# Minibinder substitutions against S-adenosylmethionine decarboxylase proenzyme

The target is S-adenosylmethionine decarboxylase proenzyme from Bacillaceae.

Target sequence: MTKEGKHIIIDAFECNSTHLNDINFLEEMCKKAALDADMEILYSYFHQFHPQGVTGVLVLSTSHLSIHTWPEERYVSLDFYTCGTLELTPQVEFLIKELSSKQAMVYSISRGVSYPQSINCEELGS

Starting binder sequence: GERLVREIIEEMKRFIRALAAVMRKHGYPDIPRHLRSIAYDAAMDFIRRYGVGREDARRILREVRAEIERVLRQ

Predicted structure:
Amino acid sequence: MTKEGKHIIIDAFECNSTHLNDINFLEEMCKKAALDADMEILYSYFHQFHPQGVTGVLVLSTSHLSIHTWPEERYVSLDFYTCGTLELTPQVEFLIKELSSKQAMVYSISRGVSYPQSINCEELGS
Amino acid sequence: GERLVREIIEEMKRFIRALAAVMRKHGYPDIPRHLRSIAYDAAMDFIRRYGVGREDARRILREVRAEIERVLRQ
Repeated sequence: MTKEGKHIIIDAFECNSTHLNDINFLEEMCKKAALDADMEILYSYFHQFHPQGVTGVLVLSTSHLSIHTWPEERYVSLDFYTCGTLELTPQVEFLIKELSSKQAMVYSISRGVSYPQSINCEELGS
Repeated sequence: GERLVREIIEEMKRFIRALAAVMRKHGYPDIPRHLRSIAYDAAMDFIRRYGVGREDARRILREVRAEIERVLRQ
């Protein structure tokens, strides 16, 4: 069923703060996650805040990925909107590892034209 | 101040126009839903990080909504 979508939310804590302020690292990390999922990247927008912090968005063929970093809090928020039944566990694990996050909360929310179906929460770490 | 709020609004307008153009060029499905989701997420992040006050935040979001509707009418 392609009318359904997933919203995967990652709250990554205790990350490597240097990586969180490295706009080029973050852009390449997000692009690799998308490309490894066989997604086409249509547009990439990354913005460096001052004195620190990065926000990025990848527009994919039928989905998008967003990232927001707070180096001073060693925290990253990632949102992965996707359609259908695409399994993204490897990408989630890759992102947590690349950020060196020691504790992450991963929420998977199923949405669609039928009903709000489920919310699943999982604690991971690298 | 007023200059910061104006700069945020102008950055957001440029971003929204670029998104809409890319989505149209590639035949993106359901442009209104995706454009709104991405644009509002970015706007809220600018508001939060720069510590914009409540009244200025409402102004920024109003301008973002207006620009979204403008590009969707094209």

All structures and binding outcomes described here are computed predictions, not measurements.

## Step 1: Y50I

The starting binder is the first template, meaning the best design so far, which stays until a variant outranks it. Y50I replaces its Tyr50, a helix 2 residue resting on target Phe49. The substitution leaves the design a weaker predicted binder. No reliable bound structure emerges, but a short, branched isoleucine probably covers Phe49 less well than a ring does.

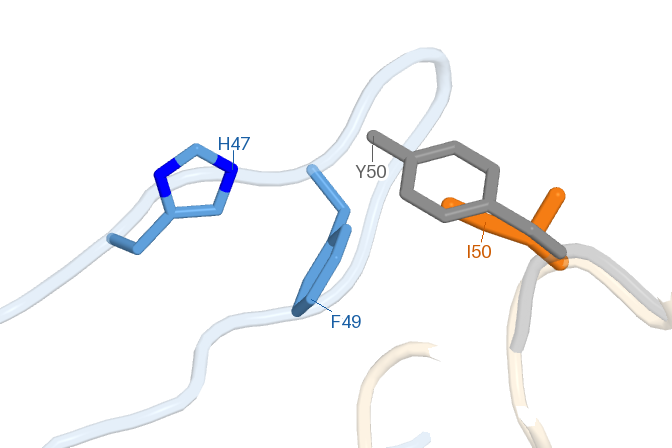
Y50I beside target His47 and Phe49, with the old side chain gray, the new one orange and target residues blue. In every panel, a dashed line is a polar contact in that particular model; the description keeps to bonds found in a majority of the models.

## Step 2: V22M and Y28F

Binder Val22, in helix 1, touches target Leu42 and Tyr43. Binder Tyr28, in the following loop, lies against target Leu42, Val59, Ser61 and Thr62 and hydrogen-bonds to the backbone of Leu60 and Ser63. Predicted affinity after V22M and Y28F stands below that of the template. The variant cannot be placed with confidence. Phenylalanine lacks the hydroxyl for those bonds, though crowding by methionine could also be responsible.

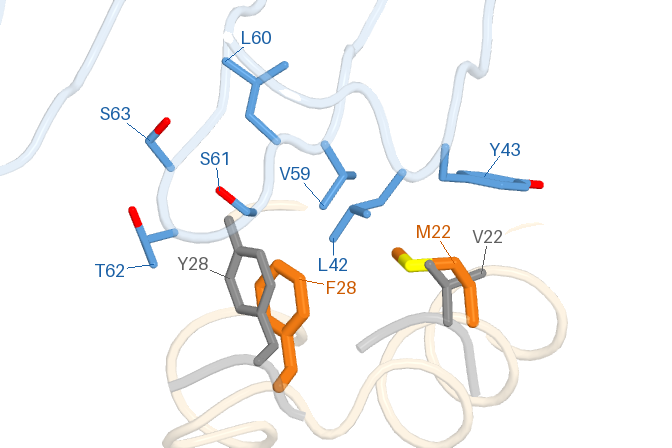
V22M and Y28F with target Leu42, Tyr43 and Val59 through Ser63.

## Step 3: D45S

Binder Asp45, in helix 2, contacts target Phe49 and His68 and hydrogen-bonds to Thr55 and His68. D45S yields a far tighter predicted binder, which becomes the template.

Serine keeps both hydrogen bonds and fits against Thr55 and His68. Binder Arg49 trades its bond to the target Thr69 backbone for one to the Gln52 backbone and gains a salt bridge with Glu72, while binder Leu19 leaves target Tyr43. A small, neutral hydroxyl likely satisfies this polar site without the cost of burying a charge.

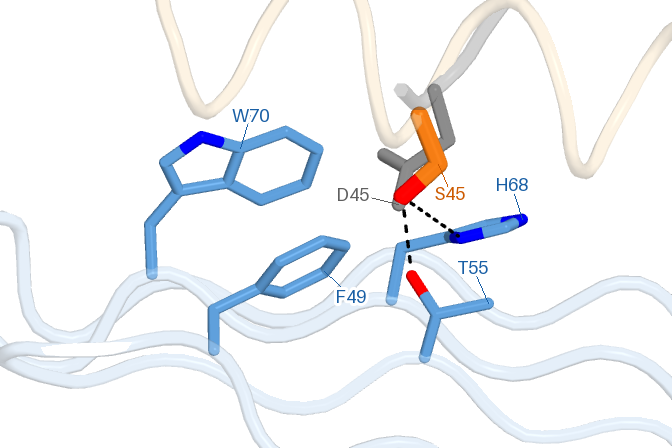
D45S among target Phe49, Thr55, His68 and Trp70.

## Step 4: R48Y

Binder Arg48, in helix 2, leans on target Trp70. With R48Y applied, binding is predicted to be reduced. Tyrosine also meets Trp70 but adds no partner, and binder Arg49 stops packing against target Gln52. These modest differences do not clearly explain the decline.

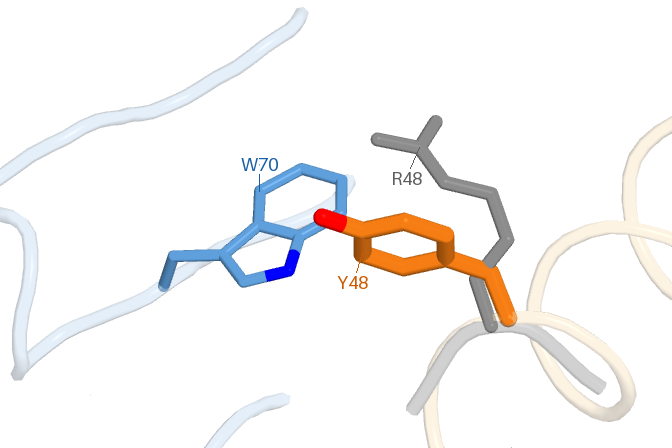
R48Y next to target Trp70.

## Step 5: E11D and H34F

Binder Glu11, in helix 1, touches and hydrogen-bonds to target Tyr45, while binder His34, in helix 2, grazes target His64. Once E11D and H34F are in place, the design is predicted to bind far more loosely.

Asp11 only skims target Tyr45 and His47, Phe34 settles against target His64 and Tyr81, and binder Arg48 loses target Trp70. Aspartate is probably too short to keep the hydrogen bond, but the new ring may share the blame.

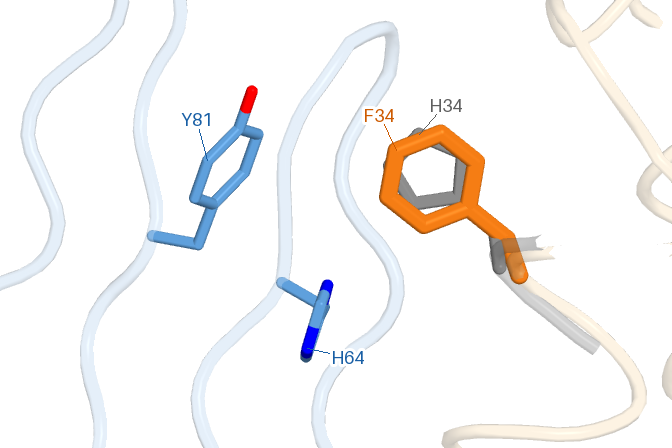
H34F with target His64 and Tyr81.

## Step 6: I38N and S45I

In binder helix 2, Ile38 covers target Val57 and His64, and Ser45 hydrogen-bonds to target Thr55 and His68. I38N and S45I leave the design a much weaker predicted binder. Its placement is uncertain, and either change is a plausible cause: asparagine brings a polar amide to hydrophobic Val57, and isoleucine replaces a bonding hydroxyl with nonpolar bulk.

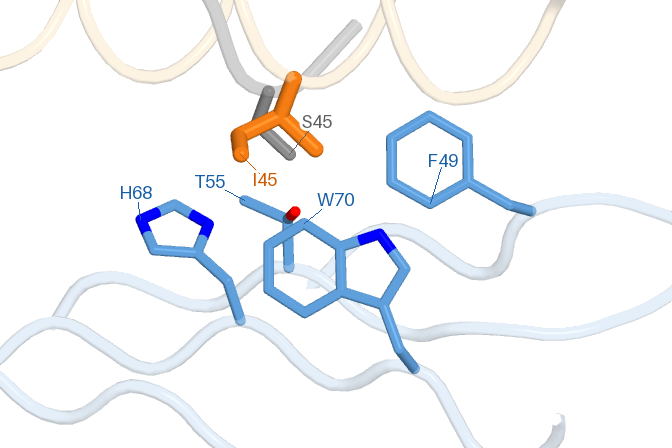
S45I among target Phe49, Thr55, His68 and Trp70.

## Step 7: F46V

Binder Phe46, in helix 2, spans target His47 and Phe49. Computed affinity after F46V falls far below that of the template. Valine reaches only Phe49, and binder Ser45 no longer packs against target Thr55. The position appears to need a side chain long enough to cover His47 as well.

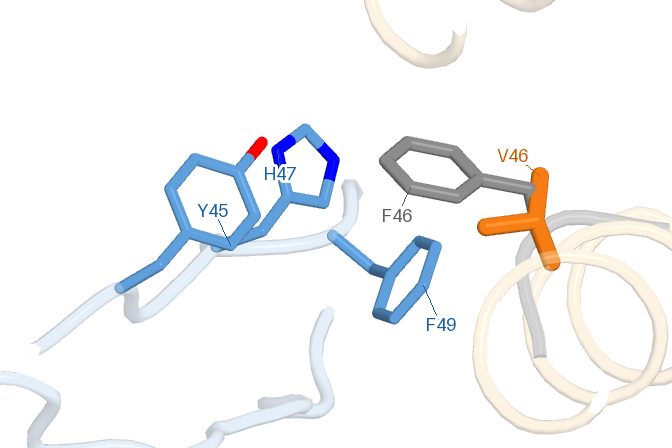
F46V facing target Tyr45, His47 and Phe49.

## Step 8: F15Y

Binder Phe15, in helix 1, lies on target Tyr43 and Tyr45. With F15Y applied, modelled binding is greatly reduced. Tyrosine keeps both contacts. Elsewhere, the binder gains hydrogen bonds to target His64 and the Thr69 backbone but loses packing against Gln52. The contacts do not account for so large a drop; one possibility is that the added hydroxyl is buried without a partner.

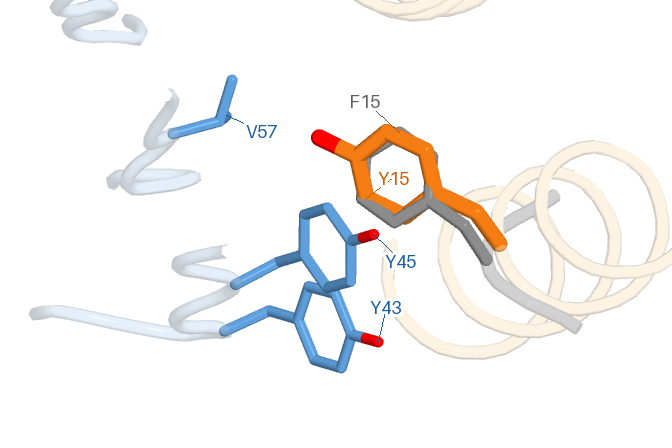
F15Y with target Tyr43, Tyr45 and Val57.

## Step 9: S45Y

Binder Ser45 sits against target Thr55 and His68 and hydrogen-bonds to both. Once S45Y is made, the design is expected to bind more loosely.

The tyrosine touches target Phe49, Val54, Thr55, His68 and Trp70 and bonds to the backbone of Val54 and Thr69. However, both serine hydrogen bonds disappear, and binder Phe15 loses target Tyr43. The large ring probably shifts the binder enough to outweigh its extra contacts.

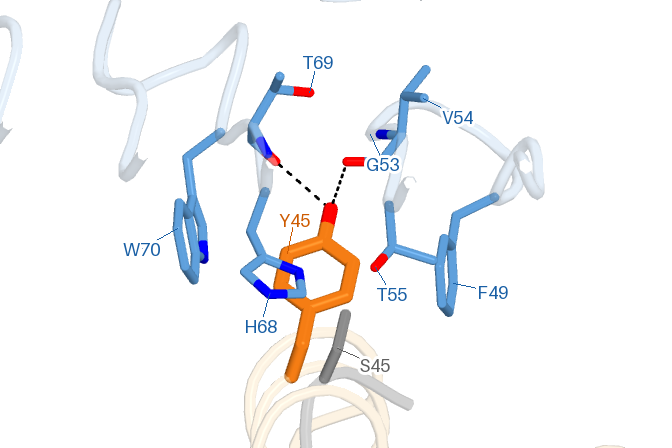
S45Y amid target Phe49, Val54, Thr55, His68, Thr69 and Trp70.

## Step 10: Y28T and H34T

Binder Tyr28 engages target Leu42 and the stretch from Val59 to Ser63, whereas binder His34 only brushes target His64. Y28T and H34T leave the design a far weaker predicted binder.

Thr28 instead touches and hydrogen-bonds to target Tyr43, and Thr34 has no lasting target contact. Losing the tyrosine's packing and backbone bonds seems the likelier cause, although this step does not separate the two substitutions.

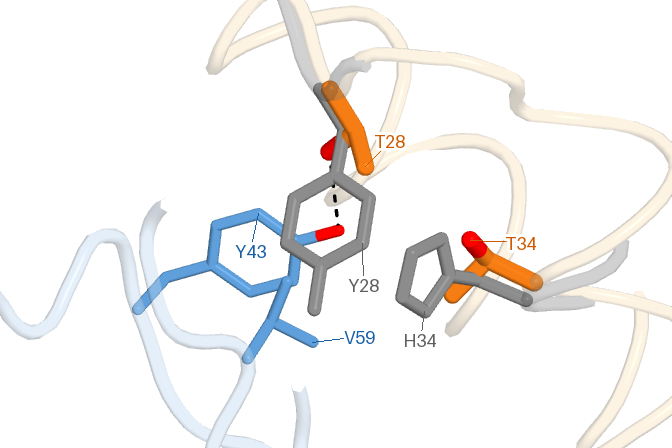
Y28T and H34T with target Tyr43 and Val59, the old binder overlaid on the new pose.

## Step 11: R48V and R49E

Binder Arg48 touches target Trp70. Its neighbor Arg49 contacts target Phe49, Gln52 and Trp70, bonds to the Gln52 backbone and forms a salt bridge with Glu72. Predicted affinity after R48V and R49E stands far below that of the template. There is no dependable structure to inspect. Glutamate may be repelled by Glu72, and valine may be too short to reach Trp70.

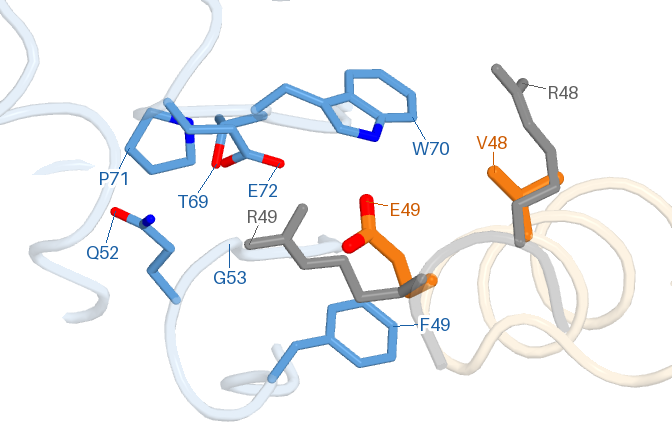
R48V and R49E near target Phe49, Gln52, Trp70 and Glu72.

## Step 12: F15M and A18L

In binder helix 1, Phe15 contacts target Tyr43 and Tyr45, and Ala18 contacts Tyr43. Together, F15M and A18L yield a looser predicted binder.

Met15 retains only target Tyr45, while binder Leu18 and Leu19 touch Tyr43 and binder His34 gains a hydrogen bond to target His64. Methionine may be a poor replacement for a ring that bridges both tyrosines, or leucine may crowd a spot suited to alanine.

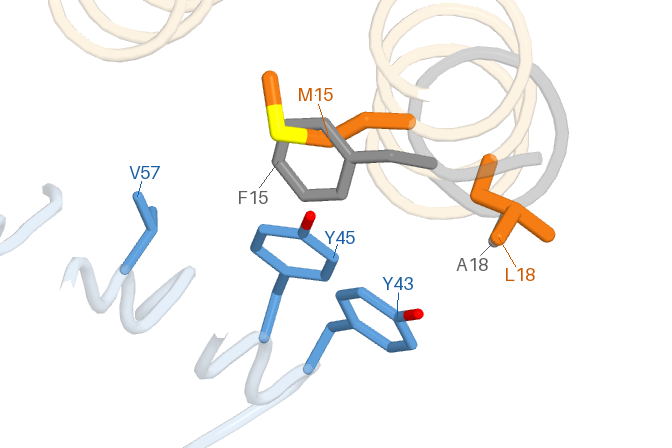
F15M and A18L with target Tyr43, Tyr45 and Val57.

## Step 13: H26L

Binder His26, late in helix 1, rests on target Leu42. With H26L applied, predicted binding is sharply reduced. The bound arrangement is unresolved, and the old contact offers no explanation, since leucine should suit a hydrophobic partner. Histidine might help shape the adjoining binder loop that presents Tyr28.

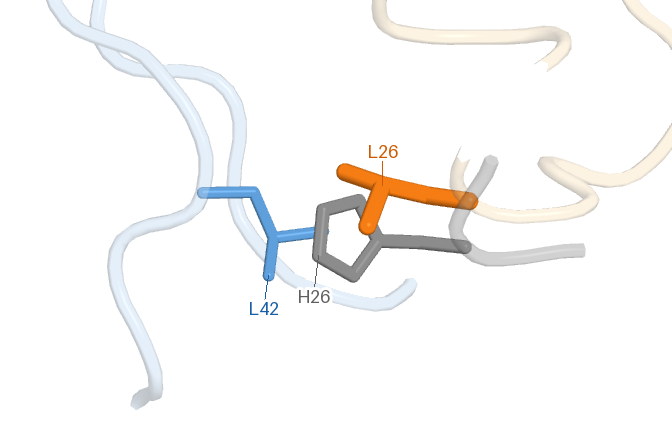
H26L beside target Leu42.

## Step 14: F46M

Binder Phe46 lies across target His47 and Phe49. Once F46M is introduced, the design is predicted to bind more loosely. Methionine keeps both contacts, and binder Glu11 and Tyr50 gain hydrogen bonds to target His47. Its reach may explain why the loss is smaller than with valine, but a flat, rigid ring likely fits these two target rings best.

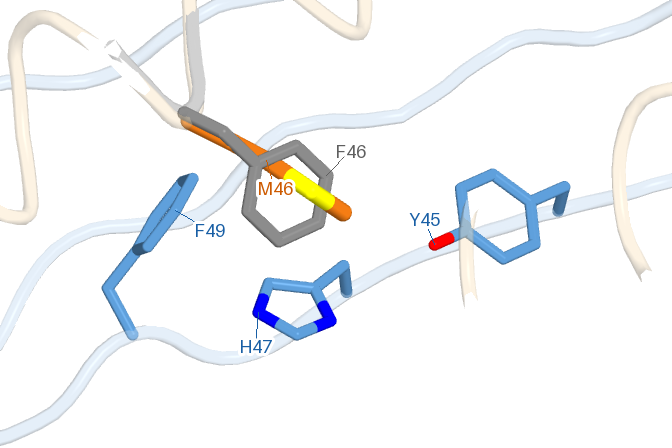
F46M facing target Tyr45, His47 and Phe49.

## Step 15: R49H

Binder Arg49 lies against target Phe49, Gln52 and Trp70, with a bond to the Gln52 backbone and a salt bridge to Glu72. R49H makes the design a stronger predicted binder and joins D45S in the template.

Histidine gives up Gln52 and Glu72 but keeps Phe49 and Trp70, and it hydrogen-bonds to target Trp70 and the Thr69 backbone. Binder Leu19 also regains target Tyr43. A compact polar ring seems to suit this aromatic site well enough to make the salt bridge dispensable.

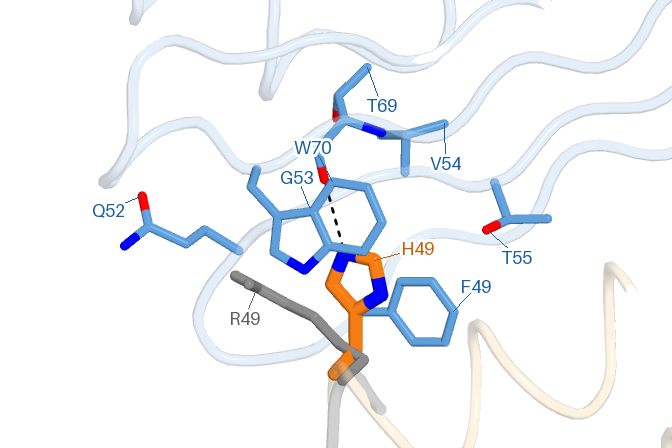
R49H among target Phe49, Gln52, Thr69 and Trp70.

## Step 16: M44D and S45A

Binder Met44, in helix 2, makes no consistent target contact, while binder Ser45 hydrogen-bonds to target Thr55 and His68. Modelled affinity after M44D and S45A stands below that of the template.

Asp44 likewise stays off the target, and Ala45 touches His68 but cannot form either bond. The missing hydroxyl is a likely cause, though aspartate could also destabilize the helix.

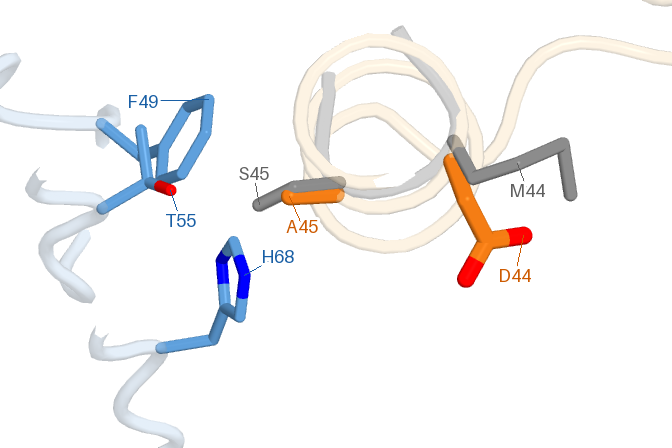
M44D and S45A with target Phe49, Thr55 and His68.

## Step 17: H34T and A42I

In binder helix 2, His34 just grazes target His64, and Ala42 has no regular target partner. H34T and A42I yield a tighter predicted binder, and both enter the template.

Thr34 remains at the fringe of His64, whereas Ile42 now reaches target Thr55 and Val57. Isoleucine probably fills a gap above that strand with hydrophobic surface, but neither substitution is tested alone, so the gain belongs to the pair.

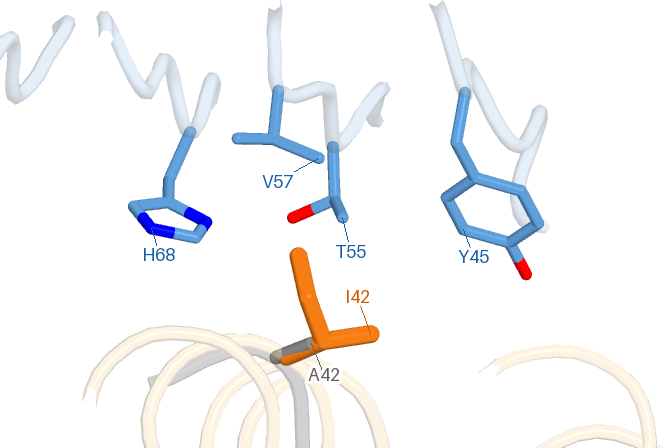
A42I with target Tyr45, Thr55, Val57 and His68.

## Step 18: I38E

Binder Ile38 sits on target Val57 and His64. With I38E applied, binding is predicted to be reduced. Glutamate keeps both contacts and adds a hydrogen bond to His64. However, binder Asp41 loses its bond to target Ser66 and its packing against His68, and binder Tyr28 leaves target Thr62. A charge beside hydrophobic Val57, one turn from acidic Asp41, likely costs more than the new bond returns.

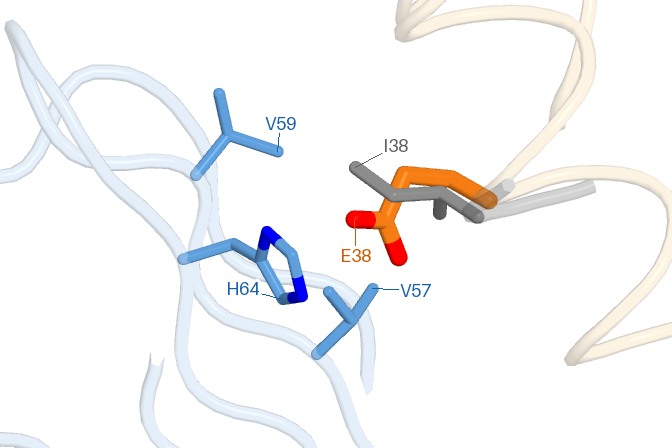
I38E near target Val57, Val59 and His64.

## The best design and what the target favors

The best design is the template from step 17. It carries H34T, A42I, D45S and R49H and is predicted to bind far more tightly than the starting binder.

Final binder sequence: GERLVREIIEEMKRFIRALAAVMRKHGYPDIPRTLRSIAYDIAMSFIRHYGVGREDARRILREVRAEIERVLRQ

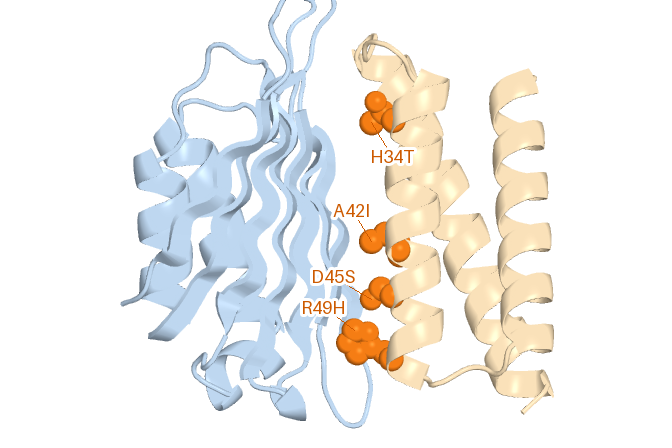
The final complex, with the target pale blue, the binder pale orange and side chains that differ from the start as orange spheres.

The predictions favor a binder that covers the target's strands with hydrophobic and aromatic side chains. In binder helix 1, this means phenylalanine at 15 against target Tyr43 and Tyr45, supported by Ala18, Leu19 and Val22. In helix 2, it means isoleucines at 38 and 42 over target Val57, phenylalanine at 46 across His47 and Phe49, and tyrosine at 50 on Phe49.

The preferred polar groups have specific partners. Binder position 45 does best with a small, neutral serine bonding to target Thr55 and His68, and position 49 with histidine at target Trp70 and Thr69. The best design also keeps binder Glu11 at target Tyr45, Asp41 at target Ser66 and His68, His26 on target Leu42, and Tyr28 bonded to the target Ser63 backbone.

The predictions argue against acidic residues at binder positions 38 and 45, bulk at 45, tyrosine at 15 or 48, leucine at 26, and removing the ring at 46 or 50. Paired substitutions also caution, less conclusively, against shortening Glu11, replacing Tyr28 or making position 49 acidic. Extra contacts alone are a poor guide, since several variants gain them yet have weaker predicted binding.